# A nanobody against a Fic-like C-terminal domain protein

We start with a nanobody of 119 residues, sitting across a helical surface and an adjoining loop of its target, the filamentation induced by cAMP protein Fic-like C-terminal domain-containing protein.

Here is the target: MTPQATPQGTPQATQKNVTNKITALLEYCIEPRSRVEIQEFMGLKDREYFRLEILNPLIREGKLLLTIPEKPTSPNQKYYSYLKDPNHV

And here is our starting binder: EVKLVESGGGLVQPGGSLRLSCAASGFTFSSYEMGWYRQTPGKQRDLVADIINDADIGYGDSVKGRFTISRDNTKNTVYLQMNSLKPEDTAVYYCARYAVPPIDSYDYWGQGTQVTVSS

Predicted complex (target, then binder):
């Protein structure tokens, strides 16, 4: 009987840590947050990595939304989690 | 229709300065993030600088303190002021436009301008 997940090759703790951190970020952003606040929450110093690998993918997936979507480069832009609005889907 | 045209490259001695310009046309310039990348033969393109707005700017570690990116939305132009140039800065410099999500990529690039820093 082998009903369990295959343990080969991938450390379980590493995958759980990434998933937990993204989940915590989405809960943190139930209140709108600036890009700087989100980056500080994630503890990431590399601005390009944070934008391209964390922030923008979450926006692309619809999990983070913009408060000023009509002006993407606005200095007043903030981001909020899709969890804030149960009708977002 | 989208065009990005770099200018201002050339040959300069170490310690010298150059100012690159990128003239943009064919799109609503103020709605896009803009960046400068550079590439030497056989290597990947490296981020030099990017600009979302005057308060949200990033630099590659090797150019911080020496290079300054700016943009003029009334002239549809991005600038890169390069000071204290080193031989390691020799590369082709590309202007790039970043499309926000859902596209989420640098979707248009200029043809590049050569910067050569040589004694």
């Amino acid at each position: 009987m082998t009903p369990q997940a295959t343990p080969q090759g991938t450390p379980q703790a590493t995958q759980k840590n990434v998933t937990n951190k993204i989940t915590a970020l989405l809960e943190y952003c139930i209140e709108p947050r600036s890009r700087v606040e989100i980056q500080e929450f994630m503890g990431l110093k590399d601005r390009e990595y944070f934008r391209l690998e964390i922030l923008n993918p979450l926006i692309r997936e619809g999990k983070l939304l913009l408060t000023i979507p009509e002006k993407p480069t606005s200095p007043n832009q903030k981001y909020y989690s899709y969890l804030k609005d149960p009708n977002h889907v | 229709e989208v065009k990005l045209v770099e200018s201002g490259g050339g040959l300069v001695q170490p310690g010298g300065s150059l100012r690159l310009s990128c003239a943009a046309s064919g799109f609503t310039f103020s709605s896009y993030e803009m960046g400068w990348y550079r590439q030497t033969p056989g290597k990947q393109r490296d981020l030099v600088a990017d600009i979302i707005n005057d308060a949200d700017i990033g630099y590659g570690d090797s150019v911080k303190g020496r290079f300054t990116i700016s943009r003029d939305n009334t002239k549809n132009t991005v600038y890169l002021q390069m000071n204290s140039l080193k031989p390691e800065d020799t590369a082709v410099y590309y202007c790039a436009r970043y499309a926000v999500p859902p596209i989420d990529s640098y979707d248009y690039w200029g043809q590049g301008t050569q910067v050569t820093v040589s004694s």

Every structure and binding outcome we discuss is predicted, not measured. Numbering runs sequentially along each chain, with no antibody scheme.

The target's helices are rich in arginine, and the binder meets them with acids: E33 pairs with target R51, D50 with R47 and R51, and D56 with R35 and R47. From the binder's framework, Y37 and L47 reach target E48.

At the target's loop, binder S30 and N53 hydrogen-bond to T73, while binder I52, N53 and V100 rest on T73, P75 and P72, respectively. In CDR3, Y98 meets target L52 and N56, P101 covers target N56, I59 and R60, and D104 engages target N56 and R60. This is our first baseline, the best design so far, against which we judge a replacement.

## I52→D

Following I52→D, the complex shows impaired predicted binding. In the baseline, this CDR2 isoleucine lies against target T73; with aspartate, the binder has no reliable placement. We may be trading a useful nonpolar contact for a charge that is costly to bury. We keep isoleucine.

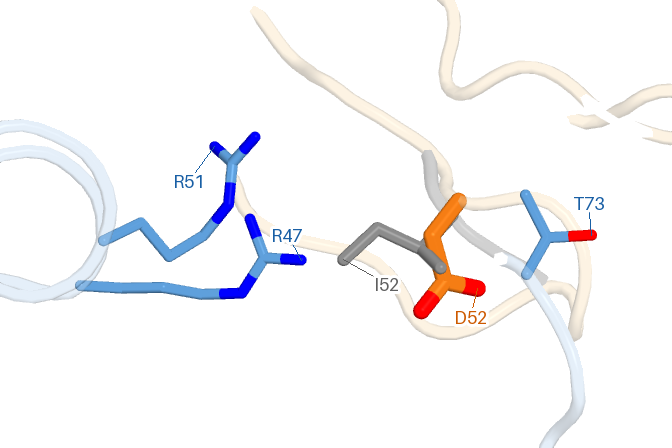
I52→D overlaid on the baseline pose, with the old side chain in gray, the new one in orange, and target R47, R51 and T73 in blue. Each close-up shows one of several predicted models, with close polar atoms joined by dashes; the text goes by what most predictions agree on, which may be fewer bonds.

## G58→Q

In the G58→Q design, the binder's modelled hold on the target is weaker. G58, in CDR2, only grazes target R47. Perhaps glutamine lacks room, or the backbone needs glycine's flexibility, but the new pose is too uncertain to tell us. Glycine stays.

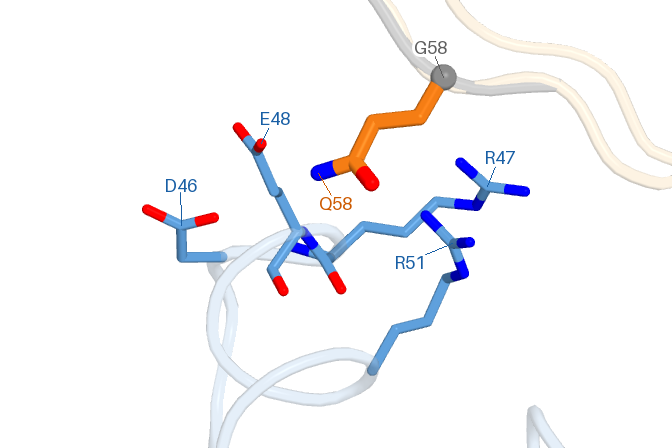
G58→Q overlaid on the baseline pose, near target D46, R47, E48 and R51.

## D104→Y

Binding under D104→Y is predicted to be roughly preserved. In CDR3, aspartate's hydrogen bond to target N56 and salt bridge to R60 give way to tyrosine packing against N56, I59 and R60. Binder P101 loses target N56 and I59, while binder I52 gains target R35. The gains seem to offset the losses, and our baseline stands.

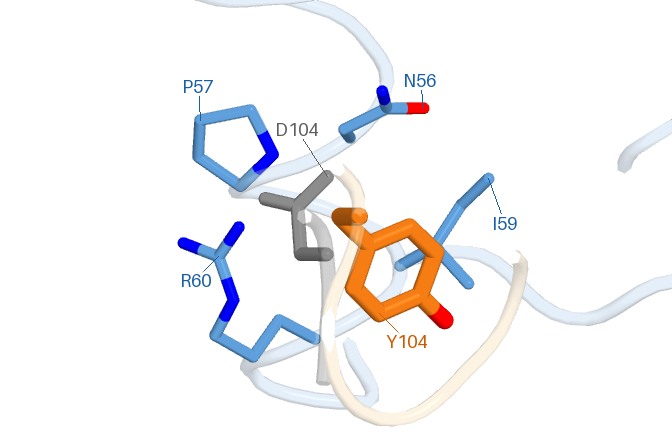
D104→Y beside target N56, P57, I59 and R60.

## I52→E

I52→E is expected to disfavor complex formation. We again remove the isoleucine that rests on target T73, and again get no dependable pose. Glutamate's extra reach does not rescue an acid here, which suggests that this spot prefers a nonpolar side chain despite the target's many arginines. I52 remains.

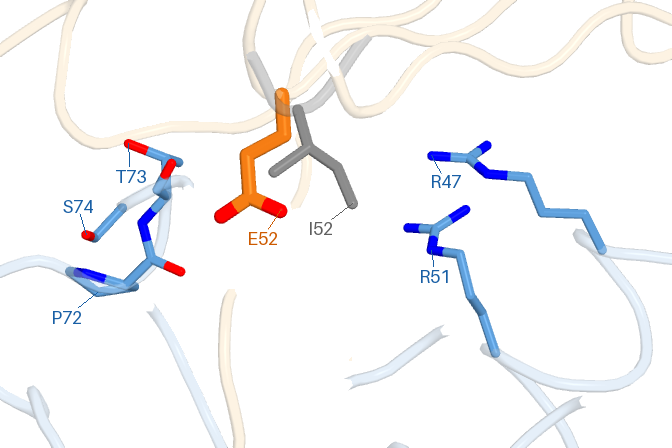
I52→E overlaid on the baseline pose, with target R47, R51 and P72 to S74.

## E33→R

Following E33→R, computed binding is impaired. The CDR1 glutamate forms a salt bridge with target R51, and the arginine design cannot be placed with confidence. Turning attraction into repulsion is a plausible cause in this setting. We stay with the starting design.

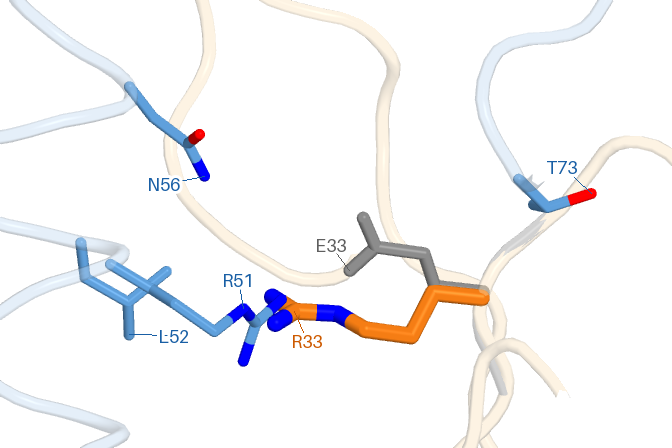
E33→R overlaid on the baseline pose, with target R51, L52, N56 and T73.

## D56→Y

In the D56→Y design, the predicted hold is weaker. Binder D56, in CDR2, pairs with target R35 and R47 and also makes a backbone hydrogen bond to R47. Tyrosine removes the charge and adds a bulky ring. Without a trustworthy pose we cannot separate those effects, and we keep aspartate.

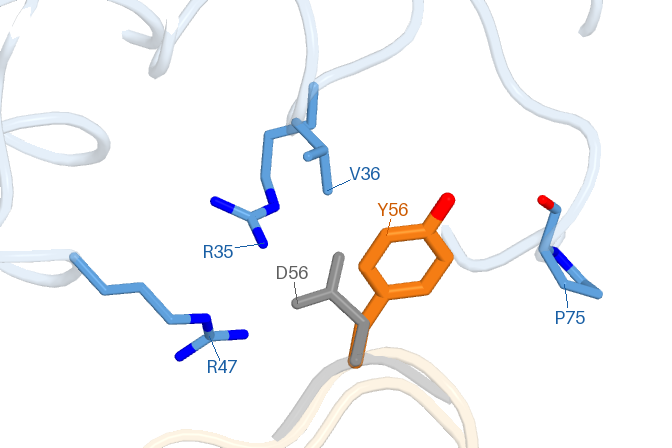
D56→Y overlaid on the baseline pose, with target R35, V36, R47 and P75.

## Y98→L

Binding under Y98→L is predicted to be greatly improved. The CDR3 tyrosine leans on target L52 and hydrogen-bonds to N56; leucine lies against target R51 instead.

Notice how far the change spreads. Binder E33 switches its salt bridge from target R51 to R35, and binder D50 also releases R51. Binder Y37 adds packing against target E48, and binder I52 takes over from D56 in packing against target R35. An arginine has a hydrocarbon stem as well as a charged tip, so leucine may suit that stem while letting its neighbors settle. This design becomes the baseline.

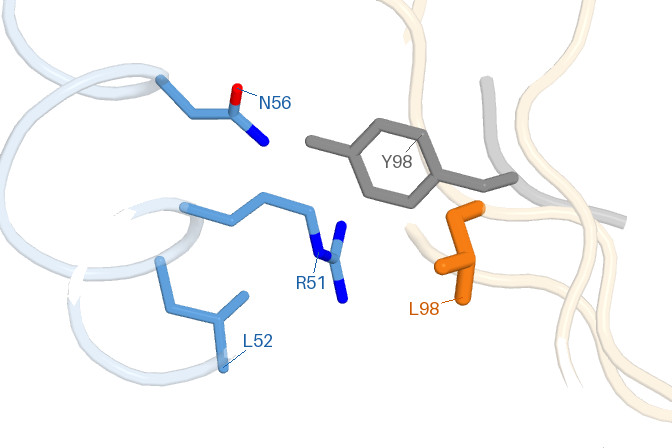
Y98→L beside target R51, L52 and N56.

## D56→S

D56→S likely leaves modelled complex formation about the same. The salt bridge from binder D56 to target R47 dwindles to a glancing contact. That charge therefore looks dispensable here, and tyrosine's earlier trouble may have been bulk, although the baseline was different. We carry on with D56.

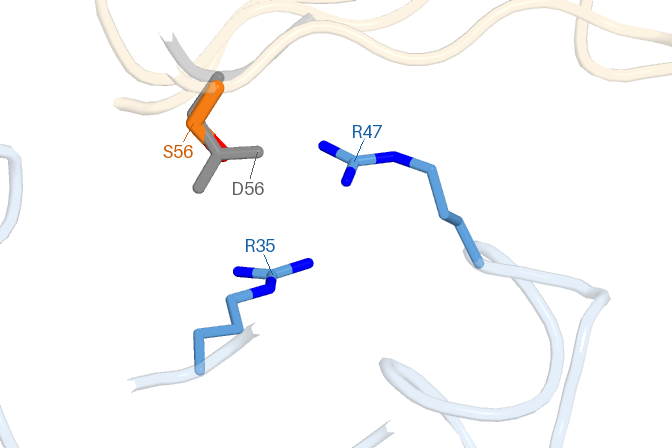
D56→S beside target R35 and R47.

## E33→K + I57→D

Following E33→K + I57→D, the complex shows poorer predicted binding. Binder position 33 gives up its salt bridge to target R35, and lysine lies against target R51, close to the positive charges of R47 and R51. Binder position 57 only brushes R47 either way. Binder D56 gains a bridge to R35, while N53 slips off target P75. Repulsion may contribute, but we cannot blame either replacement alone, and we take neither.

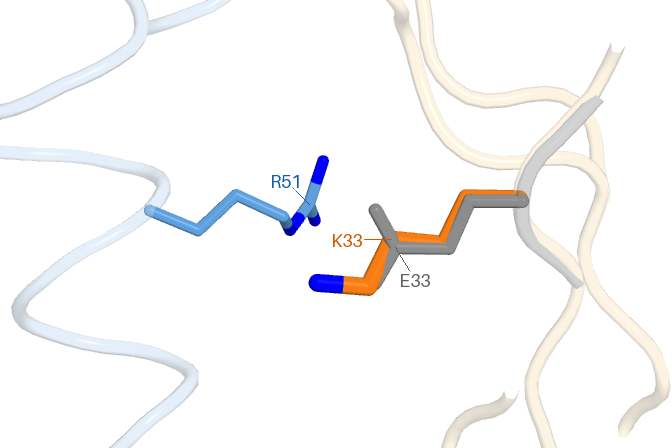
E33→K beside target R51, with the baseline binder overlaid on the new pose.

## S31→N + E33→R

In the S31→N + E33→R design, the computed hold is stronger. Binder S31 only skims target E70, P72 and T73, whereas asparagine settles against P72. Binder R33 behaves much as lysine did, losing the bridge to target R35 and lying on R51, near R47. Binder D56 picks up a bridge to R35 as I52 leaves it.

The new loop contact may outweigh an awkward charge, but neither replacement is tested alone on this baseline. Both go forward.

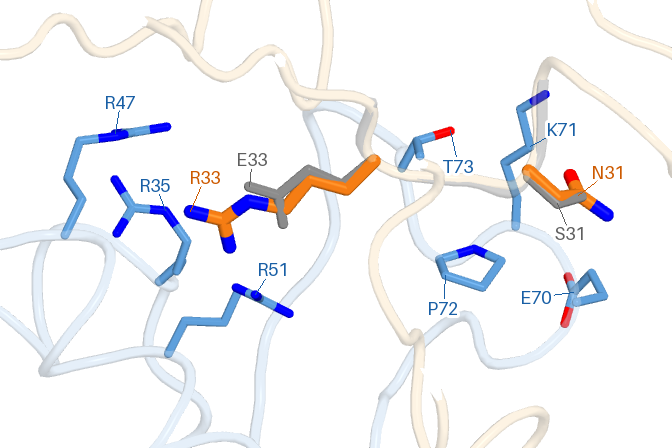
S31→N + E33→R with target R35, R47, R51 and E70 to T73.

## G58→D + D104→Y

Binding under G58→D + D104→Y is predicted to be severely impaired. In the baseline, binder G58 and D104 make only faint contact with target R47 and R60, respectively, and the new design has no reliable pose. Since Y104 was tolerated earlier and Q58 was not, we might suspect the loss of glycine, though this pair cannot prove it. We drop both.

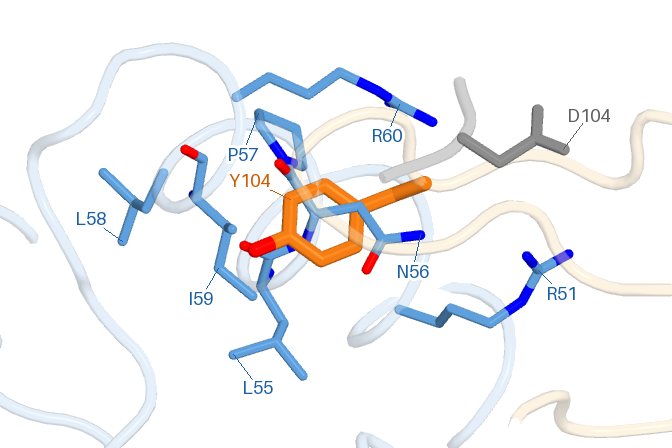
D104→Y overlaid on the baseline pose, with target R51 and L55 to R60.

## A99→P

A99→P is expected to strongly disfavor complex formation. Either residue merely grazes target R51, N56 and R60, so the losses lie elsewhere. Binder N31 leaves target P72, binder Y37 loses a hydrogen bond to R51, and binder S105 loses a backbone hydrogen bond to R60. Proline's constrained backbone may reshape CDR3 and shift the binder. Alanine stays.

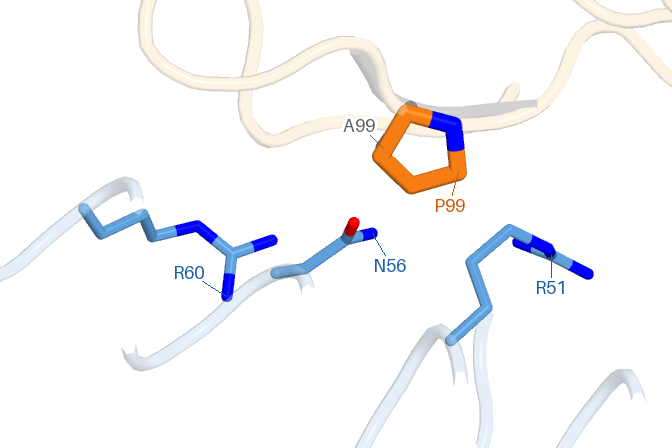
A99→P near target R51, N56 and R60, with the baseline binder overlaid on the new pose.

## R33→G

Following R33→G, the complex shows improved predicted binding. Arginine had pressed against target R51, bringing positive charge close to both R47 and R51. Glycine just brushes target T73, and binder D104 gains a backbone hydrogen bond to target R60. Relief from repulsion or crowding is probably worth more than the lost packing. G33 joins the baseline.

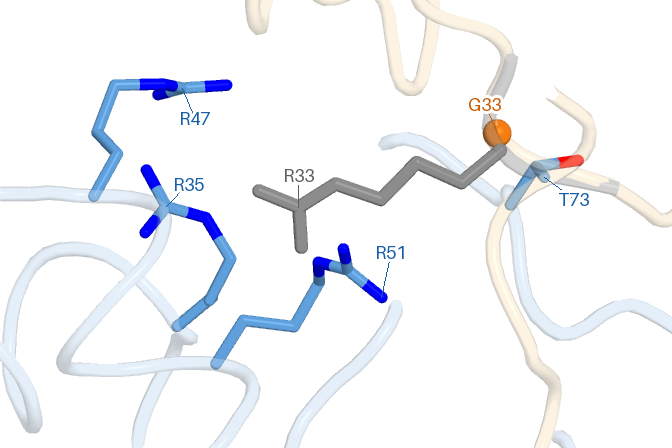
R33→G with target R35, R47, R51 and T73.

## N53→S

In the N53→S design, the modelled hold is much weaker. Both CDR2 residues rest on target P75, but only asparagine hydrogen-bonds to the backbone of T73; serine is presumably too short. Binder L47 also leaves target E48, and D104 loses its backbone bond to target R60, though binder I52 gains target R35. We keep asparagine.

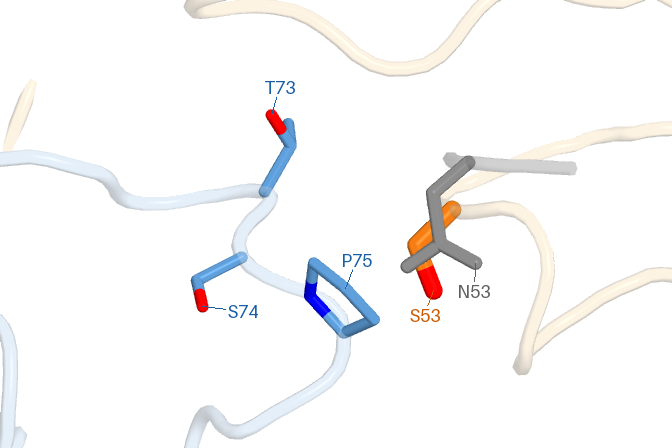
N53→S beside target T73, S74 and P75.

## L98→D

Binding under L98→D is predicted to be sharply impaired. Aspartate still lies against target R51 and even adds a salt bridge to it, while binder D104 loses its backbone bond to target R60. Those contacts hardly explain so large a drop. Perhaps stripping water from the carboxylate costs more than the bridge repays. Leucine stays.

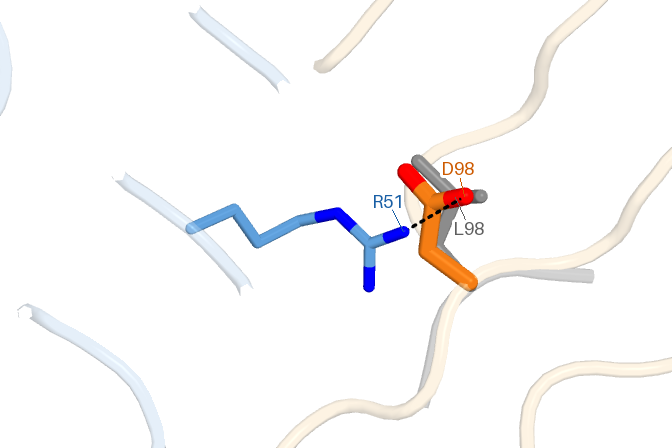
L98→D beside target R51.

## I57→T

I57→T is expected to leave complex formation essentially unaffected. Either side chain at this CDR2 position scarcely reaches target R47, and the added packing of binder I52 on target R35 brings no clear benefit. The position looks peripheral, and the baseline is unchanged.

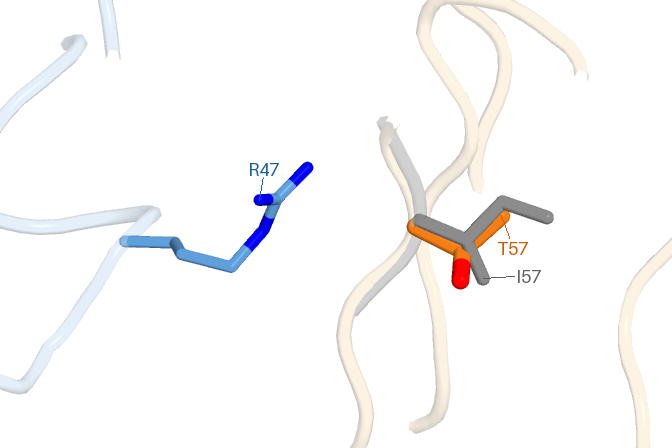
I57→T beside target R47.

## S30→T + G33→A

Following S30→T + G33→A, computed binding is about the same. Binder T30 retains serine's backbone hydrogen bond to target T73 but loses its bonds to K71. Binder A33, like glycine, only skims T73. Elsewhere, binder I52 gains target R35, and binder D107 approaches the like charge of target E48. These modest additions seem tolerated together, but we carry neither forward.

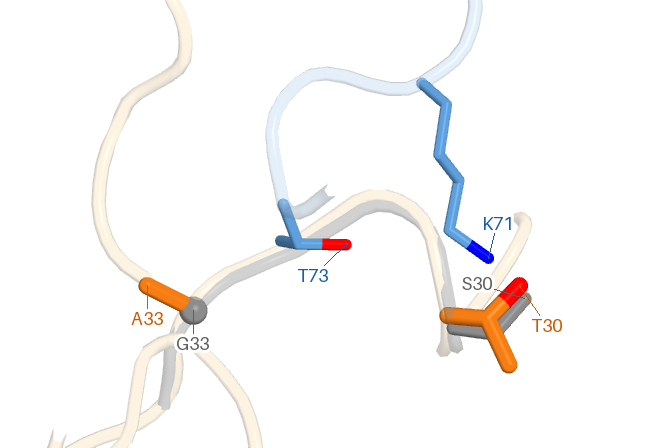
S30→T + G33→A near target K71 and T73, with the baseline binder overlaid on the new pose.

## N53→S + I57→W

N53→S + I57→W is predicted to disfavor complex formation. Serine again keeps target P75 but loses the bond to the T73 backbone, and binder L47 again leaves target E48. Binder W57 turns a faint contact with target R47 into a backbone hydrogen bond. That may be why the setback is smaller than with N53→S alone, but we keep the baseline.

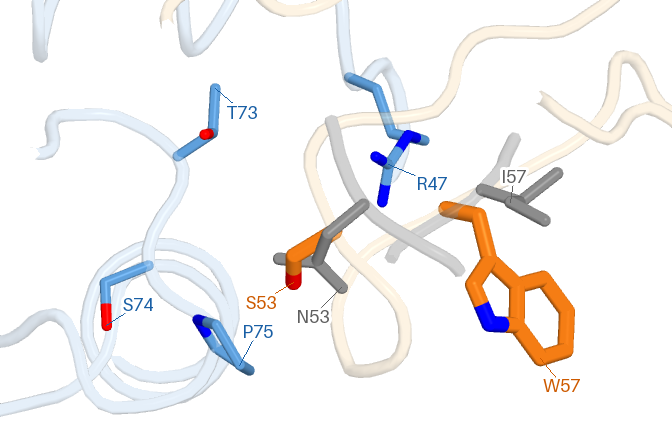
N53→S + I57→W with target R47, T73, S74 and P75.

## S31→N + E33→G + Y98→L

Our best design overall carries these replacements, with position 33 reaching glycine by way of arginine. It is predicted to bind far better than the start, and its interface is modelled with confidence.

Here is its sequence: EVKLVESGGGLVQPGGSLRLSCAASGFTFSNYGMGWYRQTPGKQRDLVADIINDADIGYGDSVKGRFTISRDNTKNTVYLQMNSLKPEDTAVYYCARLAVPPIDSYDYWGQGTQVTVSS

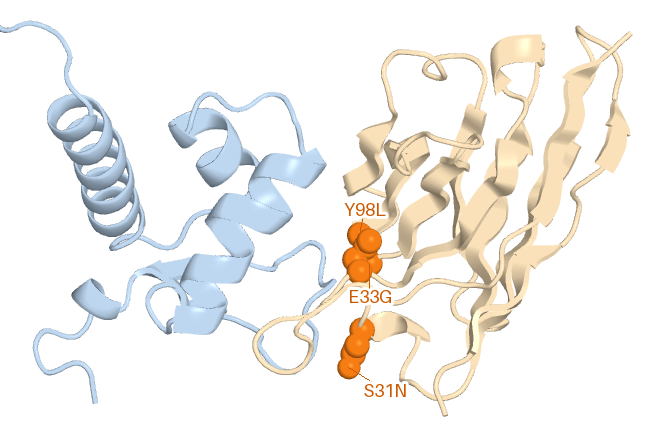
The whole complex, with the target in pale blue, the binder in pale orange, and S31→N + E33→G + Y98→L marked by orange spheres.

So what does this target want from a binder? Along its helices, the predictions favor leucine at binder position 98 against target R51, well ahead of tyrosine or aspartate. Acids sit around that contact: binder D50 pairs with target R47, D56 with R35 and R47, and D107 with R51, although serine can stand in for D56 on an earlier baseline. Binder Y37 and L47 hold target E48, P101 covers target N56, I59 and R60, and D104 makes a backbone bond to R60.

At the target's loop, the predictions favor asparagine at binder position 53 to reach the T73 backbone, and nonpolar isoleucine at 52 to rest on T73. Binder S30 bonds to target K71 and T73, while N31 and V100 lie against target P72, though N31 is only ever introduced alongside another replacement.

Finally, the predictions favor a small, uncharged residue at binder position 33, glycine at 58 and alanine at 99. They steer us away from acids at 52 or 98, a bulky ring at 56, serine at 53 and proline at 99. Even on a surface this rich in arginine, they prefer keeping a well-placed nonpolar side chain to swapping it for another negative charge.